# Reviewing a minibinder against a Phaeobacter DUF3768 protein

A phenylalanine in a proline-rich loop is the landmark of this site on a DUF3768 domain-containing protein from Phaeobacter. Beside it runs a helix that presents proline, threonine, methionine and lysine side chains. Nothing was tested at the bench: the structures and all effects on binding are a model's predictions.

Target sequence: MSQTAIEEEYSVDVKLLAQQNDAFRAVFPAPQNAGRWLHTQSVAAMGPTFVMKAYAAIGSYDDFNTDIDPYGDHAMGKFTIEGETVWFKIDCYDVDYHYGSDQPDNPEMTRRVLTIMLSRDL

Starting binder, 84 residues: MSIEEYIVKLMNELRRVFRERGYEVDVEYIGGKHPDISSDKVIEIKVPEDADGKDVVELTLEVLESDEMDEDRVIYISILPERE

Structure prediction before any mutation:
């Protein structure tokens, strides 16, 4: 009901943002105009097989709930591989990767960086 | 097996597996300081922009999980879209 109020300023469409974050995880490698995937040195130290298993799990990840994703934008998740808790986080930047995007749900203004981390990296 | 021999073997297996599935890939090794990645042992796999991402990950895993690969060695694998 209140969401139908006339807006004078840009407001983020959180449902669309979640769909865009889901789509980004499903397209690997990331297209040059969409963003990039990275992982921490701690993740790399687990070995390249562990890393690829994490990539696969992130691509199919759908275990969002209010504890992990309280805002419903699908920007963070976690799962377990070989006894390790693995996290991913998607940060929305401007097209030059300098600052956060002013319109994260506008793909023309947004680049995504997905970062894979272990709990000890947080 | 030396780290150099392992890297060459891994790159050749990556080329073989992807090409057998019909992907044209470019596999390159970057030793030393990488501009974006905090690792001195990076293998870059450049795949067609229209490649199926699930396929790309599964083919890479197939190579890495083979009995002939030394999984104890820390090598950063970076998969990128091929630029025109």
């Amino acid at each position: 009901m209140s969401q139908t109020a006339i807006e004078e300023e840009y407001s983020v469409d959180v449902k669309l943002l979640a769909q865009q974050n889901d789509a980004f995880r499903a397209v690997f490698p990331a297209p040059q105009n969409a963003g990039r995937w990275l992982h921490t040195q701690s993740v790399a130290a687990m070995g390249p097989t562990f890393v690829m298993k994490a990539y696969a799990a992130i691509g199919s990840y759908d275990d969002f709930n209010t504890d992990i994703d309280p805002y419903g934008d699908h920007a963070m998740g976690k799962f377990t591989i070989e006894g390790e808790t693995v996290w991913f986080k998607i940060d929305c930047y401007d097209v030059d990767y300098h600052y956060g995007s002013d319109q994260p749900d506008n793909p023309e203004m947004t680049r995504r960086v997905l970062t894979i981390m272990l709990s000890r990296d947080l | 097996m030396s780290i150099e021999e392992y890297i060459v073997k891994l790159m050749n297996e990556l080329r073989r597996v992807f090409r057998e599935r019909g992907y044209e890939v470019d596999v390159e090794y970057i030793g030393g300081k990488h501009p974006d990645i905090s690792s001195d042992k990076v293998i870059e796999i450049k795949v067609p922009e229209d490649a199926d991402g699930k396929d790309v990950v599964e083919l890479t895993l197939e190579v890495l999980e083979s009995d002939e690969m030394d999984e104890d060695r820390v090598i950063y694998i970076s998969i990128l879209p091929e630029r025109e």

The starting design laid its second helix against the target's helix, from Pro48 to Ala56, while its third strand met the loop at Phe28 and Pro29. Every mutation below was made in the binder, and each mutant was built on the best design so far and compared with it.

## Glutamate 65 to glutamine, arginine 73 to methionine

This mutant came out behind in the prediction. Glu65, on the binder's second helix, had rested against the target's Thr49 and formed a salt bridge with its Lys53. Neutral glutamine only grazed that lysine. Binder position 73 hardly reached the target with either side chain, so the lost charge pair was the likelier cause.

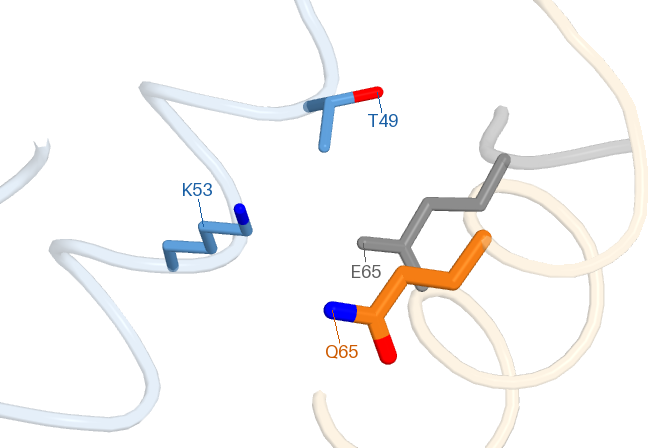
Glutamate 65 to glutamine near the target's Thr49 and Lys53, with the old side chain gray, the new one orange and target residues blue. In every panel, a dashed line is a polar contact in that particular model; the description keeps to bonds found in a majority of the models.

## Leucine 61 to methionine, isoleucine 75 to lysine

The prediction put this pair behind, and the binder could not be placed with confidence. Its Leu61 had nestled among the target's Thr49, Met52 and Lys53, while its Ile75 only brushed the target's Pro48. Flexible methionine may have filled the space less well than branched leucine, though the added lysine could also have mattered.

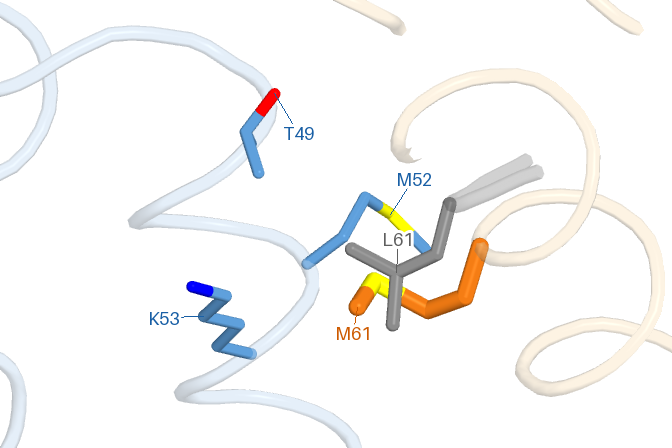
Leucine 61 to methionine, with the target's Thr49, Met52 and Lys53.

## Isoleucine 79 to valine, leucine 80 to histidine

These third-strand mutations came out behind in the prediction. The binder's Ile79 had spanned the target's Phe28, Pro29 and Met52; valine, a carbon shorter, no longer reached the methionine. Binder position 80 stayed marginal. Packing on the target's His39 and Pro48 also slipped, and small gains elsewhere apparently did not compensate.

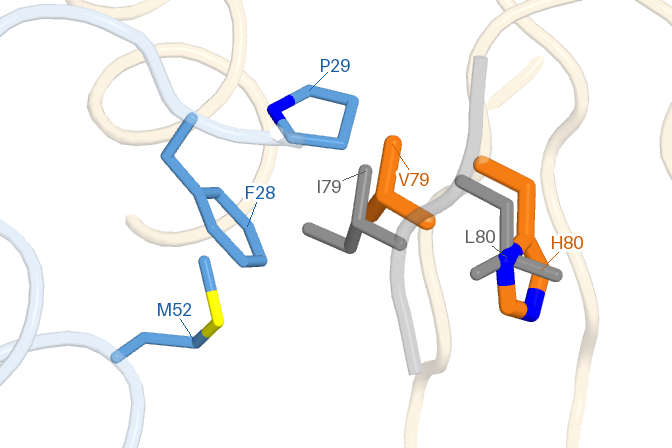
Isoleucine 79 to valine and leucine 80 to histidine, with the target's Phe28, Pro29 and Met52.

## Leucine 64 to arginine, arginine 83 to glycine

This mutant fell far behind in the prediction, with no reliable binding position. Leu64, on the binder's second helix, had covered the target's Pro48, whose nonpolar ring offers a charged side chain no partner. The binder's Arg83 had scarcely met the target's Gln32, although glycine there might have loosened the strand.

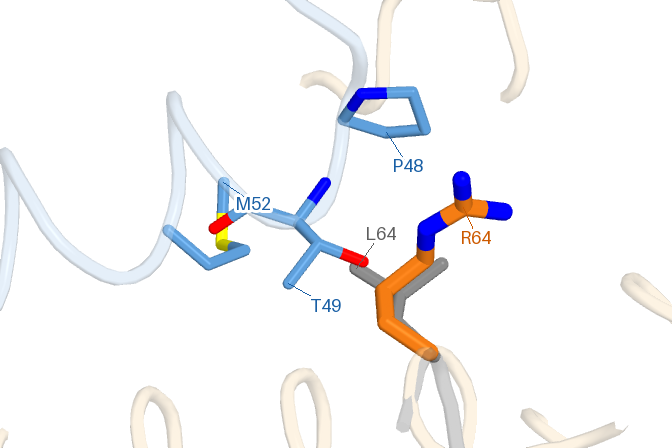
Leucine 64 to arginine, overlaid on the earlier design's pose, with the target's Pro48, Thr49 and Met52.

## Glycine 53 to isoleucine, isoleucine 79 to valine

The pair came out far behind in the prediction, and its placement was uncertain. Val79 had already appeared in a binder that still docked, so suspicion fell on the second helix. There the binder's Gly53 had lain just within reach of the target's Phe28, and bulky, branched isoleucine may have crowded the loop.

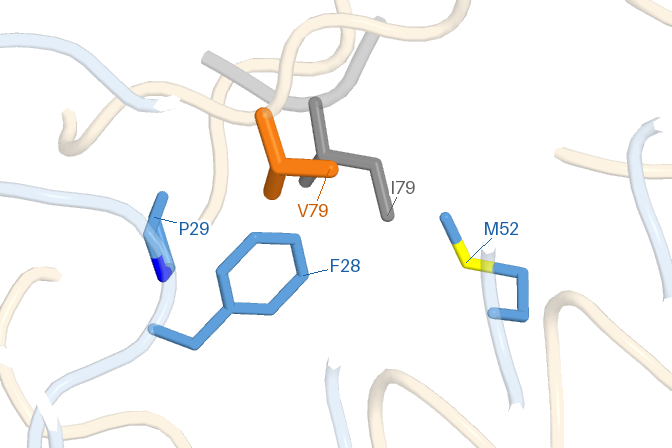
Isoleucine 79 to valine, with the target's Phe28, Pro29 and Met52.

## Aspartate 36 to glutamate, isoleucine 77 to valine

Both mutations were conservative, yet the prediction left the mutant far behind, without a trustworthy pose. In the binder's loops, Asp36 had formed a salt bridge with the target's Arg36, and Ile77 had leaned on the target's Pro48. One side chain grew by a carbon and the other shrank by one; the contacts did not explain so large a drop.

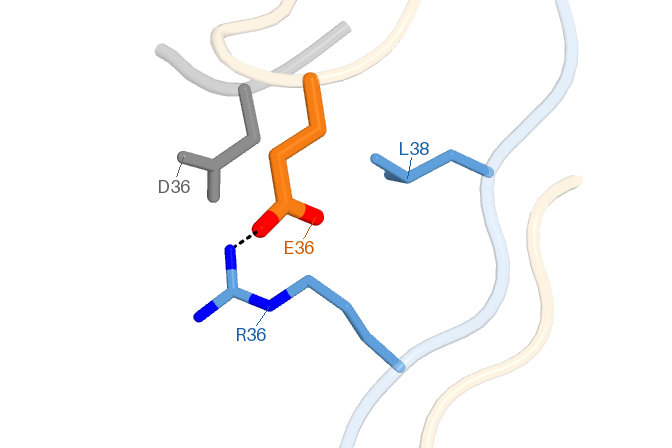
Aspartate 36 to glutamate, with the target's Arg36 and Leu38.

## Aspartate 36 to asparagine, glutamate 65 to histidine

Replacing these two acids put the mutant behind in the prediction. The binder's Asn36 made no lasting contact, and its His65 merely skimmed the target's Thr49 and Lys53. The salt bridges to the target's Arg36 and Lys53 disappeared together, suggesting that charge pairing helped without showing which pair mattered more.

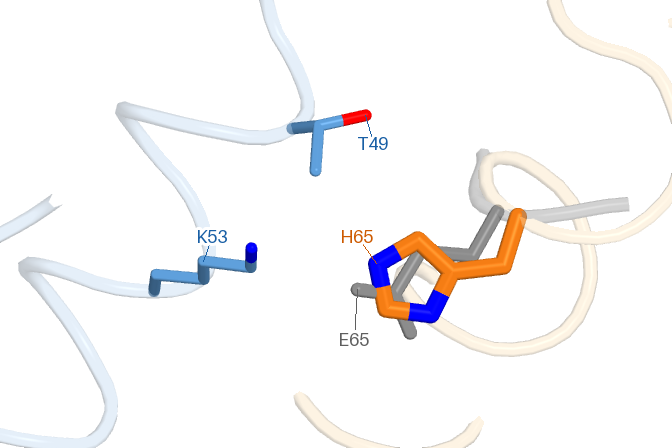
Glutamate 65 to histidine, with the target's Thr49 and Lys53.

## Leucine 64 to phenylalanine, proline 81 to tyrosine

This mutant landed far behind in the prediction and found no convincing position. The binder's Leu64 had sat on the target's Pro48, and its Pro81 against the target's Pro29 and Pro31. Aromatic rings often stack well on proline, but one or both may have been too large here.

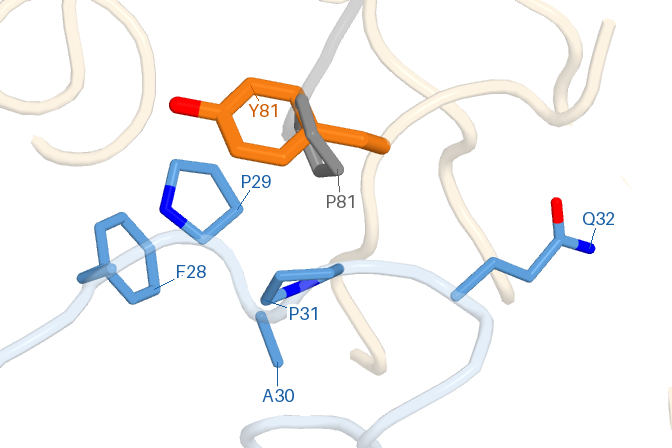
Proline 81 to tyrosine, with the target's loop from Phe28 to Gln32.

## Tyrosine 76 to aspartate, proline 81 to leucine

This pair came out far ahead in the prediction and became the best design so far. Tyr76, on the binder's third helix, had packed against the target's His39 and hydrogen-bonded to its side chain and backbone. Aspartate kept only the side-chain bond. The binder's Leu81 held the target's Pro29 but not Pro31, and its Val47 lost contact with that Pro29.

The gain may have arisen nearby, where the binder's Asp72 now met the target's Pro48 and hydrogen-bonded to the backbone and side chain of Thr49. Acids suit the start of a helix, where backbone NH groups lack partners. Leucine may also have suited the binder's strand better than proline. Neither mutation could be credited alone, and both were carried forward.

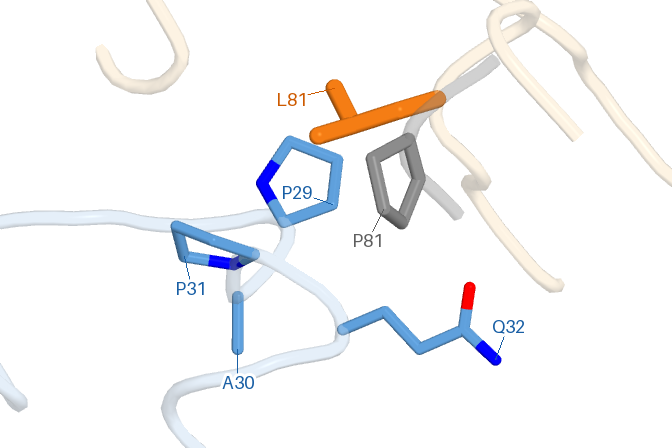
Proline 81 to leucine, with the target's Pro29, Ala30, Pro31 and Gln32.

## Lysine 54 to valine, leucine 80 to tyrosine

The mutant came out behind in the prediction. Lys54, on the binder's second helix, had grazed the target's Phe28, and valine made no consistent contact. The binder's Tyr80 stayed as peripheral to the target's Pro29 as leucine had been. These faint contacts explained little, though valine is a poorer helix former than lysine.

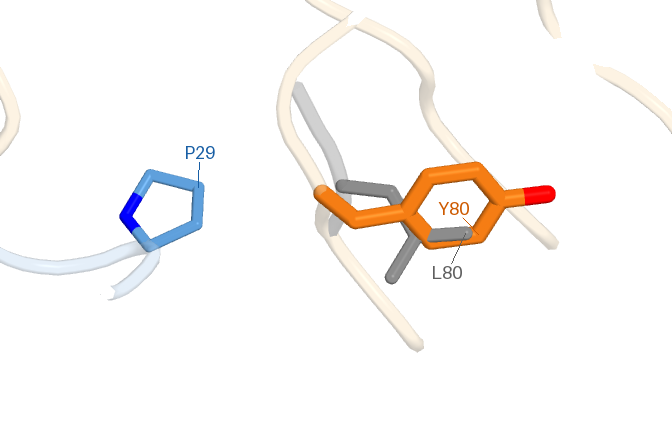
Leucine 80 to tyrosine, with the target's Pro29.

## Threonine 60 to isoleucine, aspartate 72 to asparagine

Here the prediction placed the mutant behind. The binder's Ile60 lay against the target's Met52, just as threonine had. Its Asn72 kept a hydrogen bond to the target's Thr49 side chain but lost the backbone bond and the Pro48 contact. A new backbone bond between the binder's Gly53 and the target's Phe28 did not rescue the pair.

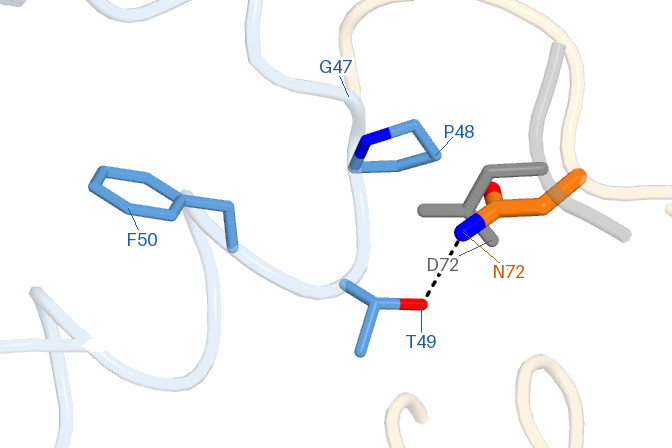
Aspartate 72 to asparagine, with the target's Gly47, Pro48, Thr49 and Phe50.

## Leucine 64 to aspartate, aspartate 72 to serine

These mutations came out far behind in the prediction, leaving the docking in doubt. The binder's Leu64 and Asp72 had both touched the target's Pro48, with Asp72 also bonding to the target's Thr49. Aspartate at 64 would have put a charge where a nonpolar side chain covered the proline, probably a costly exchange.

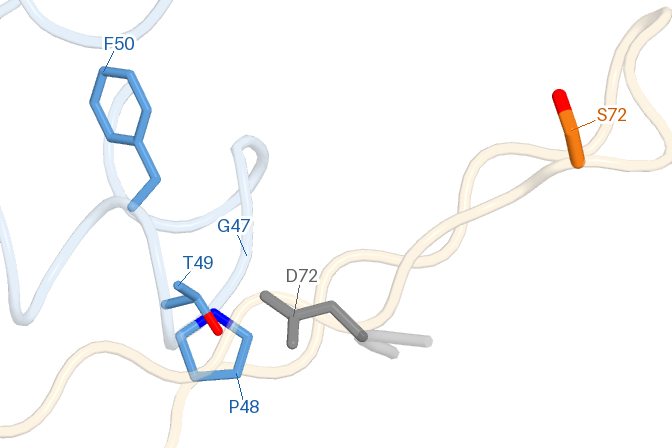
Aspartate 72 to serine, overlaid on the earlier design's pose, with the target's Gly47 to Phe50.

## Valine 57 to isoleucine, aspartate 72 to asparagine

This mutant came out about level in the prediction and was not kept. On the binder's second helix, Ile57 added the target's Tyr55 to valine's contacts with Phe28 and Ala56, while the binder's Asn72 drifted almost clear of the target's Pro48 and Thr49. Either extra packing offset the lost hydrogen bonds, or those bonds mattered less than they seemed to.

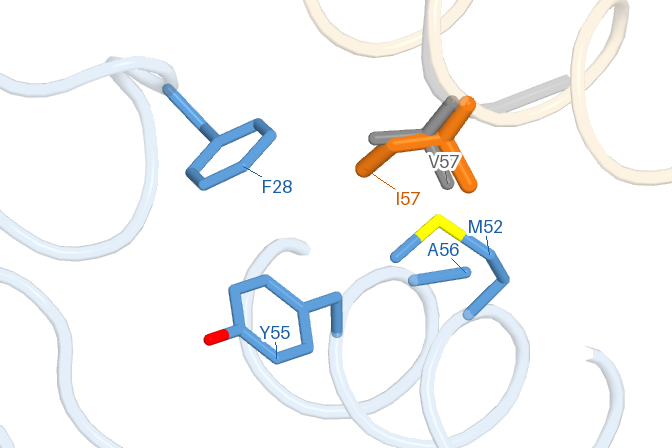
Valine 57 to isoleucine, with the target's Phe28, Met52, Tyr55 and Ala56.

## Leucine 61 to tyrosine, isoleucine 79 to lysine

The prediction set this mutant far behind and gave it no dependable pose. The binder's Leu61 and Ile79 had both pressed on the target's Met52, one from a helix and one from a strand. A large ring and a charged amine were plausibly poor substitutes around that nonpolar side chain.

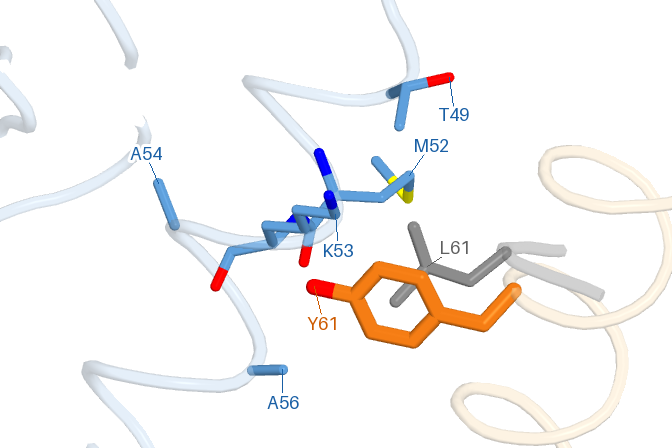
Leucine 61 to tyrosine, overlaid on the earlier design's pose, with the target's Thr49, Met52, Lys53, Ala54 and Ala56.

## Aspartate 72 to serine, arginine 83 to asparagine

The pair came out roughly even in the prediction, so the best design so far stood. The binder's Ser72 gave up aspartate's hold on the target's Pro48 and Thr49, and its Asn83 stayed marginal. Other binder residues picked up packing on the target's Pro29, His39 and Ala45. Asp72 therefore looked dispensable, which pointed to Asp64 as the main problem in the earlier Ser72 mutant.

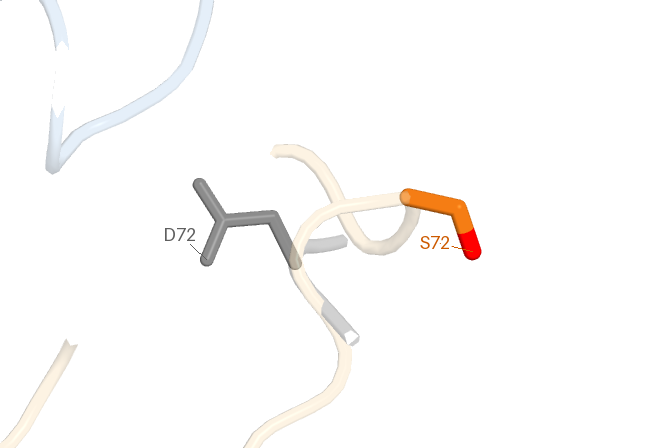
Aspartate 72 to serine, with the old binder overlaid on the new pose and no target residue near enough to draw.

## Leucine 64 to lysine, aspartate 72 to arginine

This mutant came out far behind in the prediction and docked differently. Neither basic side chain made a stable contact, so both positions lost the target's Pro48, and position 72 also lost the target's Thr49. Positive charge probably suited neither the proline ring nor the start of the target's helix.

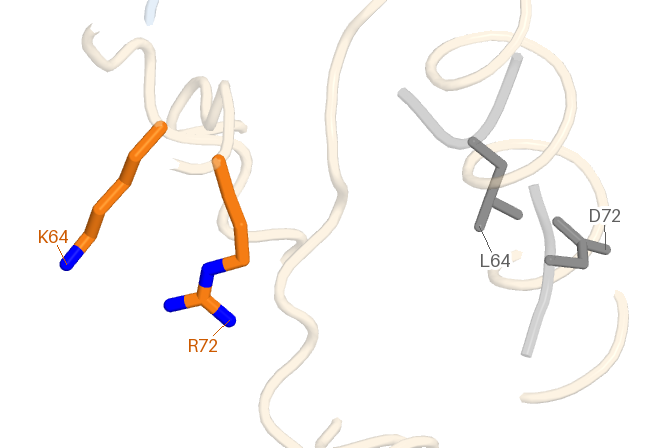
Leucine 64 to lysine and aspartate 72 to arginine, with the old binder overlaid on the new pose and no target residue near enough to draw.

## Glycine 53 to serine, valine 74 to glutamate

The prediction put this mutant ahead, and it became the best design so far, in a shifted pose. Where glycine had only brushed the target's Phe28, the binder's Ser53 hydrogen-bonded to the target's backbone at Ala26 and Phe28 and touched Val27. A small hydroxyl seemed to suit a spot where isoleucine may have been too bulky.

Val74, on the binder's third helix, had hardly reached the target's Ala44 and Ala45. Glutamate lay against the target's Pro48 and Thr49 and bonded to the threonine's backbone and side chain, largely taking over from the binder's Asp72. The binder's Leu81 gained the target's Phe28 as its Val57 lost it. Both mutations were kept, their separate contributions unknown.

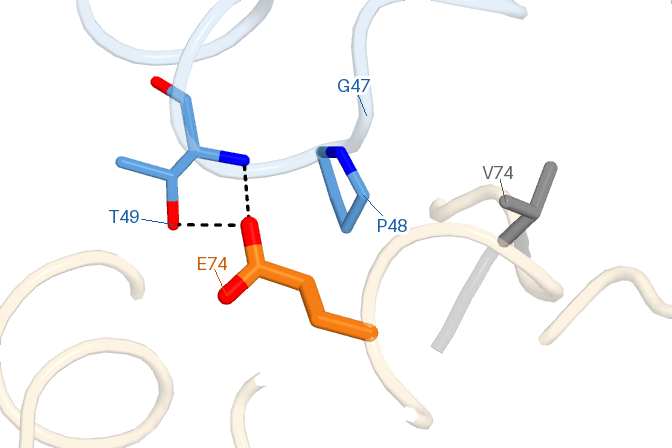
Valine 74 to glutamate, with the old binder overlaid on the new pose and the target's Gly47, Pro48 and Thr49.

## Serine 38 to phenylalanine, isoleucine 75 to valine

This mutant came out about level in the prediction and was not adopted. Phe38, in a binder loop, rested on the target's Gln41 as serine had, while the binder's shorter Val75 nearly lost the target's Met46. Contacts regained with the target's Arg36 and Pro29 may have balanced that loss.

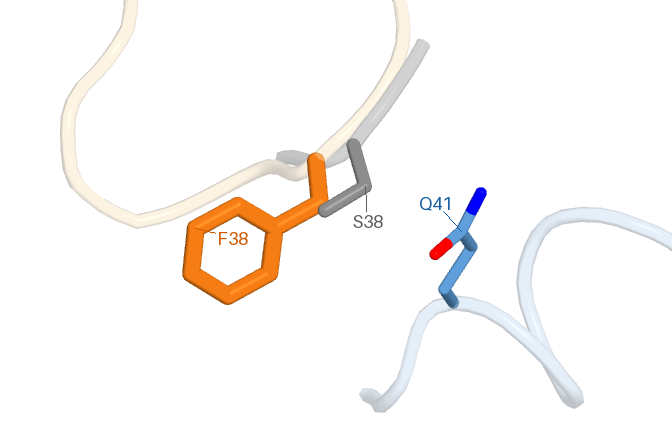
Serine 38 to phenylalanine, with the target's Gln41.

## The final design

The best design overall carried glycine 53 to serine, valine 74 to glutamate, tyrosine 76 to aspartate and proline 81 to leucine. It came out far ahead of the start in the prediction, with a confidently modelled interface.

Final binder: MSIEEYIVKLMNELRRVFRERGYEVDVEYIGGKHPDISSDKVIEIKVPEDADSKDVVELTLEVLESDEMDEDREIDISILLERE

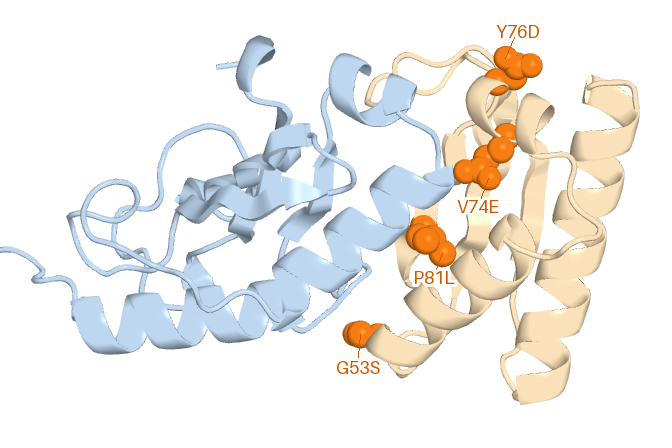
The whole final complex, with the target pale blue, the binder pale orange and side chains that differ from the start as orange spheres.

## What this target wants

The predictions favored nonpolar cover, mostly aliphatic, over the target's Pro48, Met52, Phe28 and Pro29. In the final binder, Leu64, Ile77 and Ile79 covered the target's Pro48; Val57, Thr60, Leu61 and Leu81 surrounded its Met52; and Leu81, Val47 and Val56 met its loop.

Around that core, they favored an acid at binder position 74 to bond with the target's Thr49, glutamate at 65 to pair with the target's Lys53, and a small hydrogen-bonding side chain at 53 facing the loop's backbone. The salt bridge from the binder's Asp36 came and went, and its Asp76 made no notable final contact.

The predictions disfavored charged or aromatic replacements for the binder's Leu64, every one of which came out far behind. Mutants that replaced its Leu61, Glu65 or Ile79 also trailed, as did the one with isoleucine at 53. Because mutations always came in pairs, these preferences remain inferences, best supported where several mutants agreed.